# Designing a minibinder against a putative 3-methyladenine DNA glycosylase

The target is a putative 3-methyladenine DNA glycosylase from Actinomycetota: MAEQGRRDQRVAAGQAPAVPGQGTPGRPVSRSTRRLPRSFFARPSPEVGPDLLGRILARRLGDGTLLTARIVETEAYQEDDPASHSYRGRTNRTEVMFGPPGHAYVYFTYGMHHCVNVVTGSSGEGSAVLLRAAEPLEGLEEMARRRGTDDPRALCSGPGRLCQAMGIARNENGVDLVRGRELWLLEGSPVPASGIGVGPRVGITSGTERPWRFSVRGDRYVSRVRPAEPVRGSR

The starting design is an 81-residue minibinder with three helices: MTIAELEAEIRRLDALEDRLLEIFHRAHPDSEVPPGGEDITEDEVVRQGGFELEEVRIMRAVMRRRDAVEAELEAARRAAQ

In silico complex, binder last:
Amino acid sequence: MAEQGRRDQRVAAGQAPAVPGQGTPGRPVSRSTRRLPRSFFARPSPEVGPDLLGRILARRLGDGTLLTARIVETEAYQEDDPASHSYRGRTNRTEVMFGPPGHAYVYFTYGMHHCVNVVTGSSGEGSAVLLRAAEPLEGLEEMARRRGTDDPRALCSGPGRLCQAMGIARNENGVDLVRGRELWLLEGSPVPASGIGVGPRVGITSGTERPWRFSVRGDRYVSRVRPAEPVRGSR
Amino acid sequence: MTIAELEAEIRRLDALEDRLLEIFHRAHPDSEVPPGGEDITEDEVVRQGGFELEEVRIMRAVMRRRDAVEAELEAARRAAQ
């Protein structure tokens, strides 16, 4: 499973630099442009979830285009959580979720969208954080083209919108967010606890008591929450 | 089917899902993303996402076929160990 096609010599342009030193050429490296280290992700998902707010998701497309967005909404999932894909254990689908932290877990849903998660905890633990919404920063024209809209609030304001805007799909499942060159996270400007909204997760029917949806309080790029219509498990 | 054939079929179905998704999203550029969850109904996807019911049903048929092939692959790998 170490085979992801990102080995530094195999595709001449594929090697990611070491985490420190990702700054703008000719300037001192800013904390806001430094990659998040693996130790950031090697924590329980309900700790990583709020701590991801204000961090910057970066995506390099195959043609070299760079897209960036500031994370404004996340959800946490753990193995003992009935809402988690990992609740029933390790399967081919959830294998990435049980792997090393700091890897992307991407899946396609019956809602006709992909979702991107960040694996957390330790290897052998099935935990992750779903990236639900972000404020677009760089590459807005490309995001708009992919989304079919020029409204910046409609580009990344939901988990499927985020993946569509940033070109995140099946091929990004399992990529290394710490050492890879396709998808990664930067320190950005973390949100203090007073600016974090905490609430129930969206679109689940079990484990609903866990307050593991985190958002930047009052941020206009947070997804809209749709109230569930009446009957769970109907049909 | 052999393990290699099952793996190839999964890749083909993945590519089909990706192409269908692109087609359906292009047809509905103003669609909203429905809330997540694997239990979302066809009616909810239509209502919340703005897709046509036939589009949702086509996609779900492909997804069900892919799930069946993946289950067969898991069984074949288990039998080979």

The site centres on target Phe108, Tyr110 and Met112, a largely hydrophobic patch with several arginines around it. Binder Leu21, Phe24, Ile40, Val45, Phe51, Met59 and Met63 cover the patch, while Asp14, Glu17 and Asp18 on helix 1 form salt bridges with target Arg170. All structures and changes in binding described here are computed, with none measured. Each trial alters the working design, meaning the best design so far.

Trial 1. Following E17A+D18L+I40T, the binder is predicted to bind about as tightly as the starting design, which stays in place. Helix 1 loses two salt bridges to target Arg170, and loop residue 40 leaves target Tyr110. In the shifted pose, binder Leu18 meets target Ala169, and the loop backbone hydrogen-bonds to target Arg147 and Arg161, perhaps offsetting the losses.

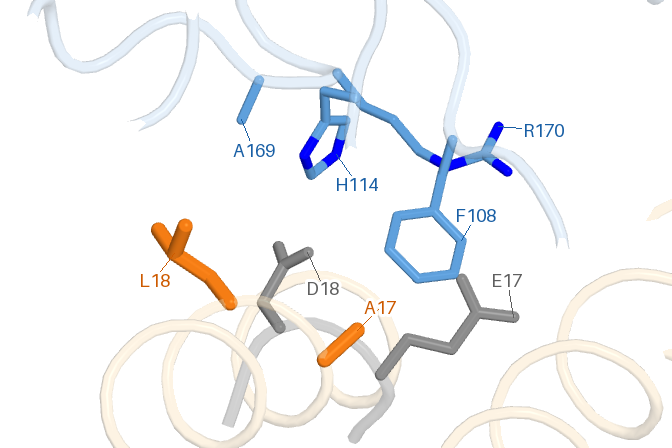
D18L and E17A near target Ala169 and Arg170, with old side chains gray, new ones orange and target residues blue. These views use one predicted model apiece and draw its polar contacts as dashes; the text follows the consensus of the predictions, so the two can differ.

Trial 2. If V33A+E38K+R66V is applied, predicted binding stays flat, so the set is dropped. In the loop, Ala33 keeps target His113 but loses Gly160, and Lys38 trades bonds to target His85 and Arg93 for packing against Tyr110. Val66 in helix 3 removes a positive charge near target Arg170, but Lys38 adds one near target Arg88, so the effects may cancel.

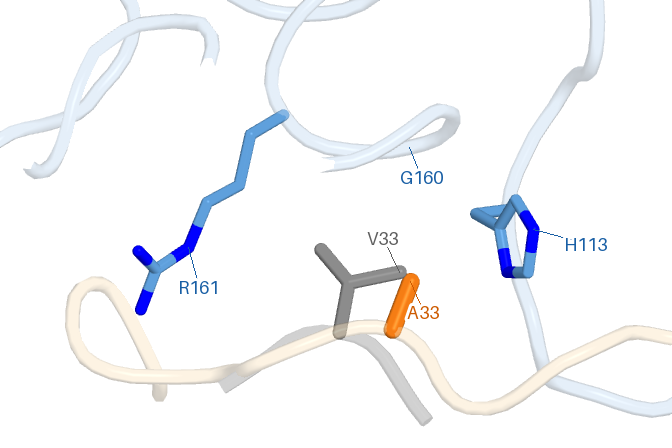
V33A with target His113, Gly160 and Arg161.

Trial 3. E32D likely makes the binder neither tighter nor looser in the model, and is not kept. The shorter acid gives up the loop's salt bridge to target Arg224 and rests against target Arg161, apparently an even exchange.

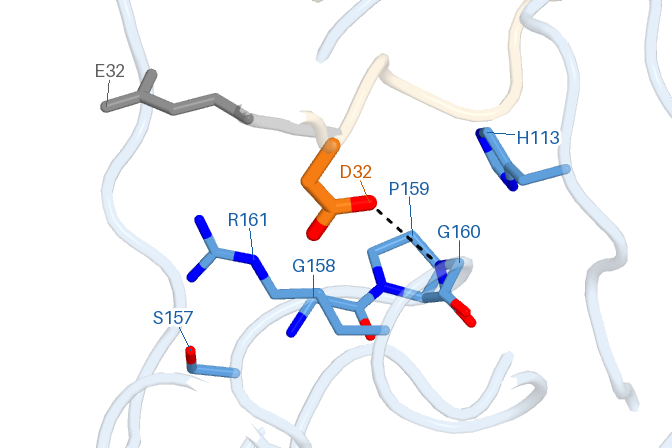
E32D near target Pro159, Gly160 and Arg161, with the old binder laid onto the new pose.

Trial 4. Following P34E, the binder is predicted to bind more tightly, and this variant becomes the working design. The loop proline lay against target Gly111, whereas the glutamate forms a salt bridge with target Arg132 and contacts Val202 and Gly203. The new charge pair plausibly drives the gain, although the pose also shifts: binder Glu22 and Arg26 engage target Arg145, and binder Asp18 releases target Arg170.

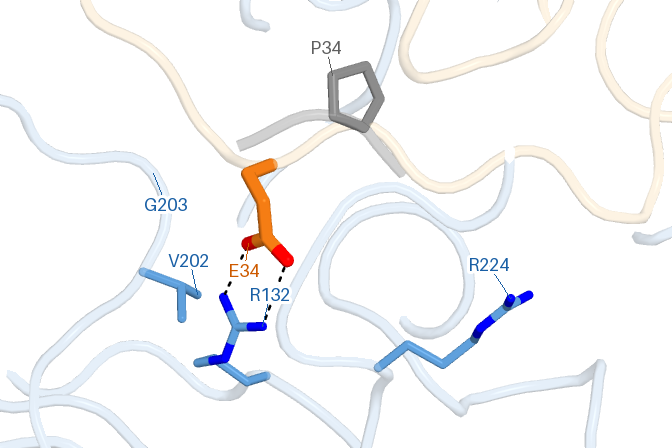
P34E near target Arg132, Val202 and Gly203, with the old binder laid onto the new pose.

Trial 5. If V45W+R47W+R64I is applied, predicted binding falls sharply, and the set is rejected. Val45 in helix 2 sat against target Gly111 and Met112, while binder Arg47 and Arg64 had no lasting contacts. Tryptophan may be too bulky at position 45, but the variant cannot be placed reliably, and no single substitution can be blamed.

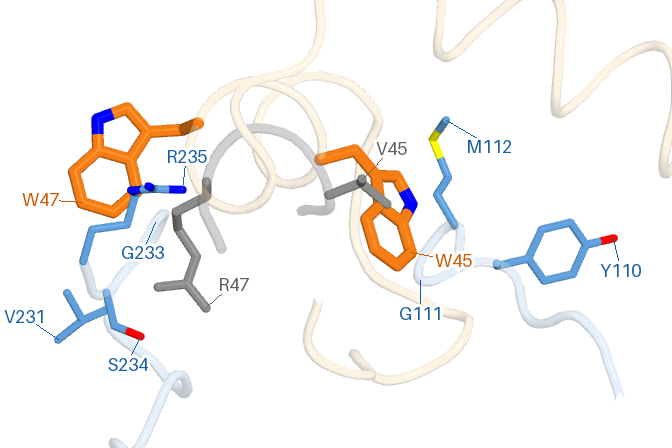
V45W and R47W with target Tyr110, Gly111, Met112 and Arg235.

Trial 6. R26F likely makes a far looser binder in the model, so the arginine stays. From helix 1, it hydrogen-bonds to the backbone of target Arg145 and touches Gly148. A phenylalanine side chain cannot donate that bond, which may be why no dependable pose emerges.

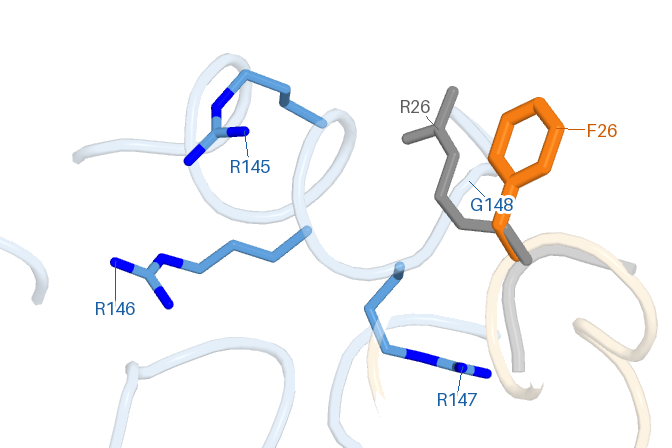
R26F near target Arg145 and Gly148, with the variant laid onto the earlier design's pose.

Trial 7. Following E32D+G36A, binding is expected to tighten, and both loop substitutions join the working design. Residue 32 leaves target Arg224 for Arg161, and its backbone hydrogen-bonds to target Arg226. Residue 36, which only grazed target Gly203, now makes a backbone-to-backbone hydrogen bond with target Tyr110, although binder Arg60 loses its own bond there. Alanine may steady the loop by limiting glycine's flexibility. E32D was neutral alone, but that preceded P34E, so the credit stays with the pair.

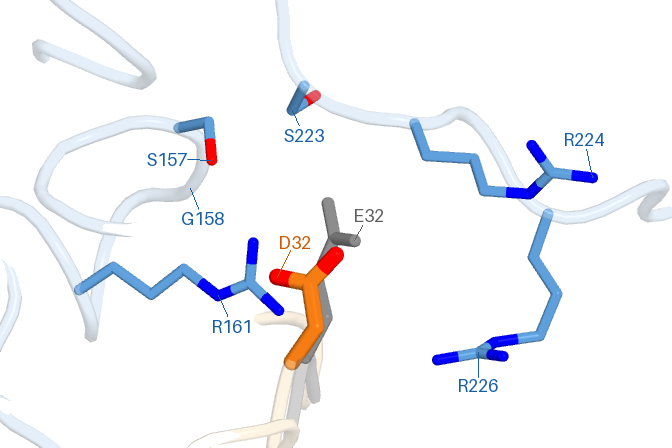
E32D with target Arg161, Arg224 and Arg226.

Trial 8. If R60M is applied, computed binding stays flat, and Arg60 is retained. This helix 3 arginine lies against target Tyr110, which methionine only brushes, suggesting that the contact contributes little.

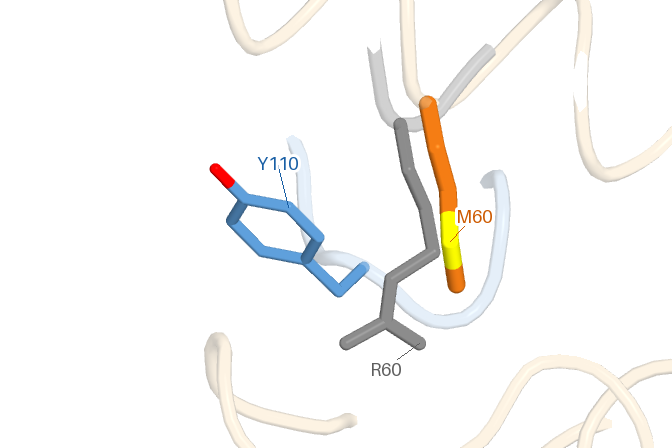
R60M with target Tyr110.

Trial 9. E34L+R60K is predicted to make the binder much looser, and is discarded. Lys60 preserves the packing against target Tyr110, but Leu34 loses both Val202 and the salt bridge to Arg132 on the target. Its loop neighbours Val33 and Pro35 also release target His113. The missing acid is the likelier cause, though it is not tested alone.

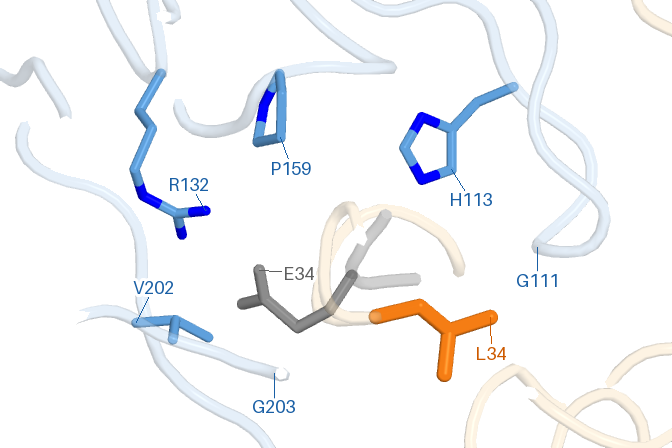
E34L with target His113, Arg132 and Val202.

Trial 10. Following Q48K+E74D, the binder is expected to bind far less tightly, so neither is kept. Gln48 in helix 2 rested on target Arg226, while Lys48 finds no stable partner, possibly through charge repulsion. In helix 3, residue 74 goes from touching target Asn92 to hydrogen-bonding with it. Binder Ala36 loses its backbone bond to target Tyr110, which may outweigh gains elsewhere.

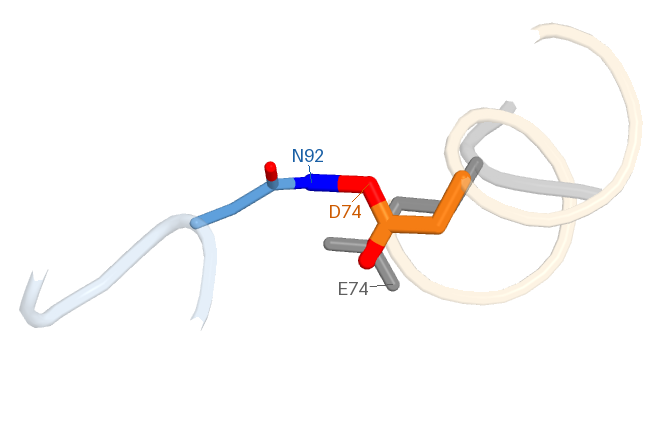
E74D with target Asn92.

Trial 11. If D14P+E34V+R60Q is applied, predicted binding drops steeply, and the working design stands. The variant has no trustworthy pose to inspect. It removes the acids that paired with target Arg170 and Arg132 and replaces the arginine beside target Tyr110. Proline may also distort helix 1, since it lacks a backbone NH.

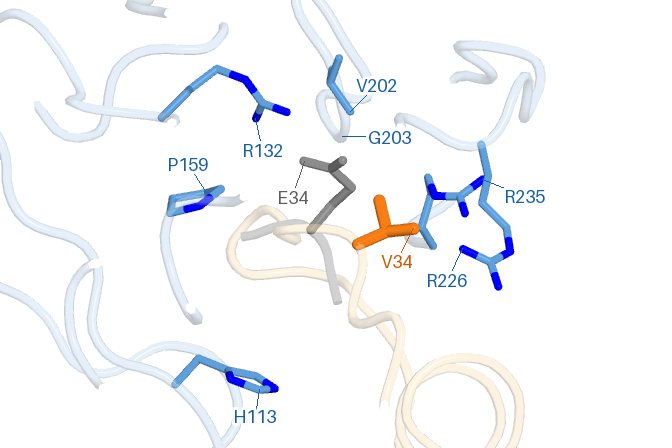
E34V with target Arg132, Pro159 and Val202.

Trial 12. E44Q likely leaves modelled binding neither tighter nor looser, and is not adopted. Neither the acid nor the amide at this helix 2 position holds a target contact, which fits the outcome.

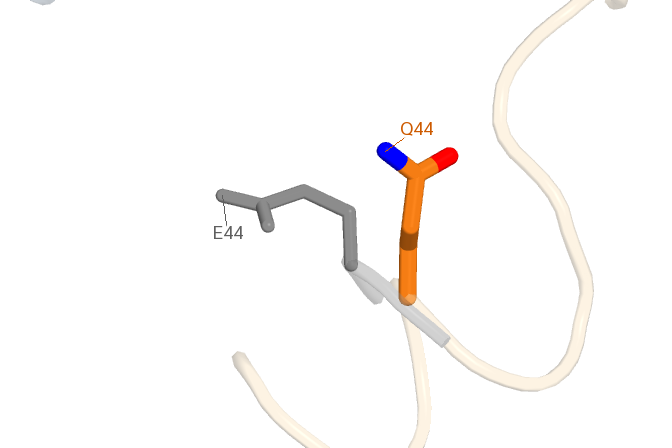
E44Q, with no target residue close enough to be drawn.

Trial 13. Following L21S+E38P+E44Q, the binder is predicted to bind more tightly, and all three are carried forward. Leu21 in helix 1 lay against target Phe108 and Met112; serine keeps the first contact and hydrogen-bonds to the backbone of the second. Pro38 touches target Tyr110 as the glutamate did, and may stiffen the loop. Gln44 now hydrogen-bonds to target Glu229, which also gains a salt bridge from binder Arg47. Binder Asp18 and Asp32 add bonds to target His114 and Arg226, respectively. Since E44Q alone was neutral, the gain seems to need at least one of its companions.

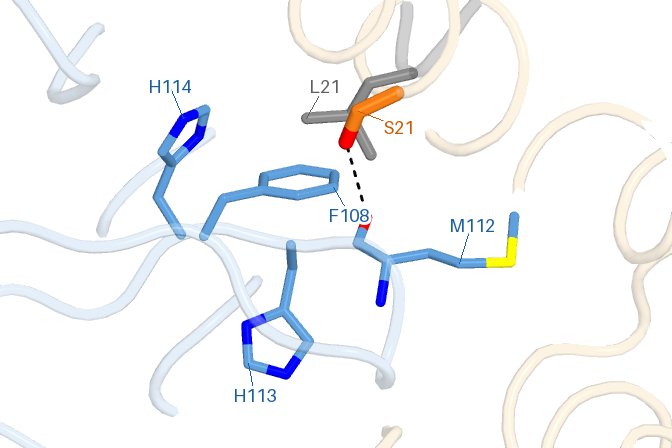
L21S with target Phe108, Met112 and His114.

Trial 14. If D18E+D39R+Q44R is applied, computed binding goes down sharply, and the set is dropped. The pose shifts, and Glu18, despite keeping the charge, loses target His114 and Arg170. Loop residue 39, now positive, leaves target Arg232, while Arg44 swaps the bond to target Glu229 for contact with Thr205. Both side-chain length and charge may contribute.

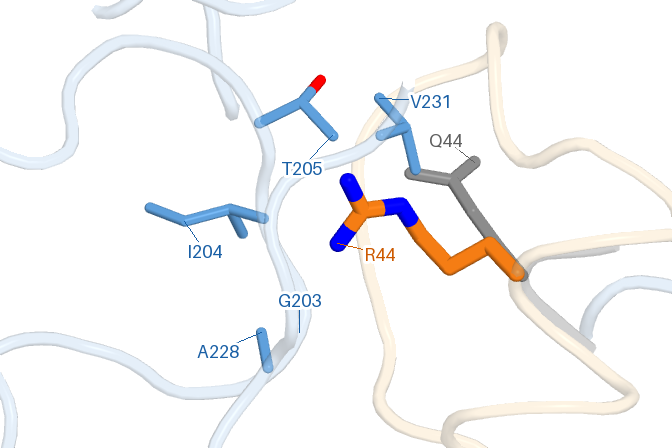
Q44R near target Thr205, with the old binder laid onto the new pose.

Trial 15. L53R+E54R+E74A is expected to make a far looser binder, and is rejected. In helix 3, positions 53 and 54 have no lasting target contact before or after, and Ala74 loses the hydrogen bond to target Asn92. The pose shifts and helix 1 sheds contacts. The local changes hardly explain so large a loss; added positive charge may suit this arginine-rich site poorly.

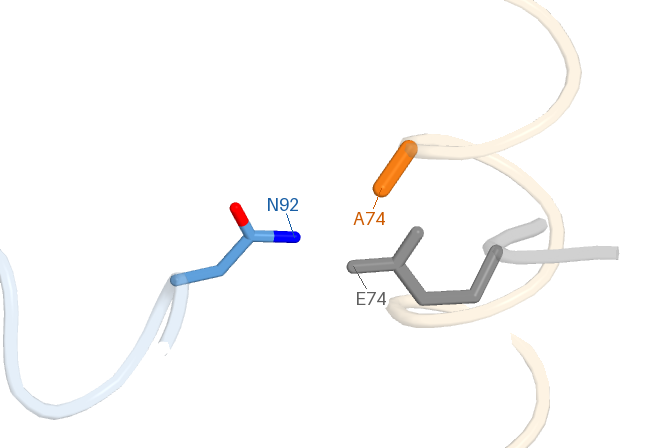
E74A with target Asn92.

Trial 16. Following A36F+G37S, the binder is predicted to bind much less tightly, so the working design is unchanged. Phe36 contacts target Gly111 but loses the backbone bond to target Tyr110, which residue 37 still only grazes. Binder Asp32 also loses its backbone bond to target Arg226, suggesting that the larger residues disturb the loop.

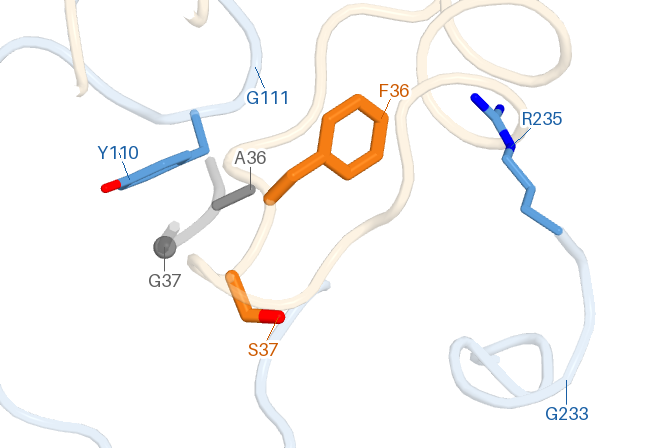
A36F and G37S with target Tyr110 and Gly111.

The best design overall comes from trial 13 and carries L21S+E32D+P34E+G36A+E38P+E44Q. It is predicted to bind far better than the start, with a confidently modelled interface.

Its sequence is: MTIAELEAEIRRLDALEDRLSEIFHRAHPDSDVEPAGPDITEDQVVRQGGFELEEVRIMRAVMRRRDAVEAELEAARRAAQ

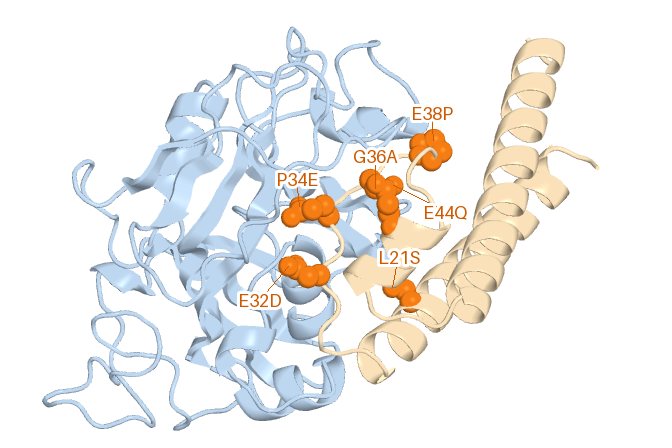
The final complex, with the target pale blue, the binder pale orange and side chains that differ from the start as orange spheres.

The predictions favor hydrophobic cover for target Phe108, Tyr110 and Met112, supplied by binder Phe24, Pro38, Ile40, Val45, Phe51, Val56, Met59 and Met63. Around it, they favor acids facing arginines: binder Asp14, Glu17 and Asp18 at target Arg170, binder Asp32 at target Arg226, and especially binder Glu34 at target Arg132.

They also favor hydrogen bonds to the target's backbone, from the side chains of binder Ser21, His25 and Arg26 and the backbone of a small residue at position 36. On helix 2, Gln44, Arg47 and Gln48 provide polar partners for target Glu229. The predictions disfavor replacing Arg26 with phenylalanine and, on the less direct evidence of combined substitutions, hydrophobic residues at binder position 34, bulky rings at 36 or 45, proline in helix 1 and a large increase in positive charge.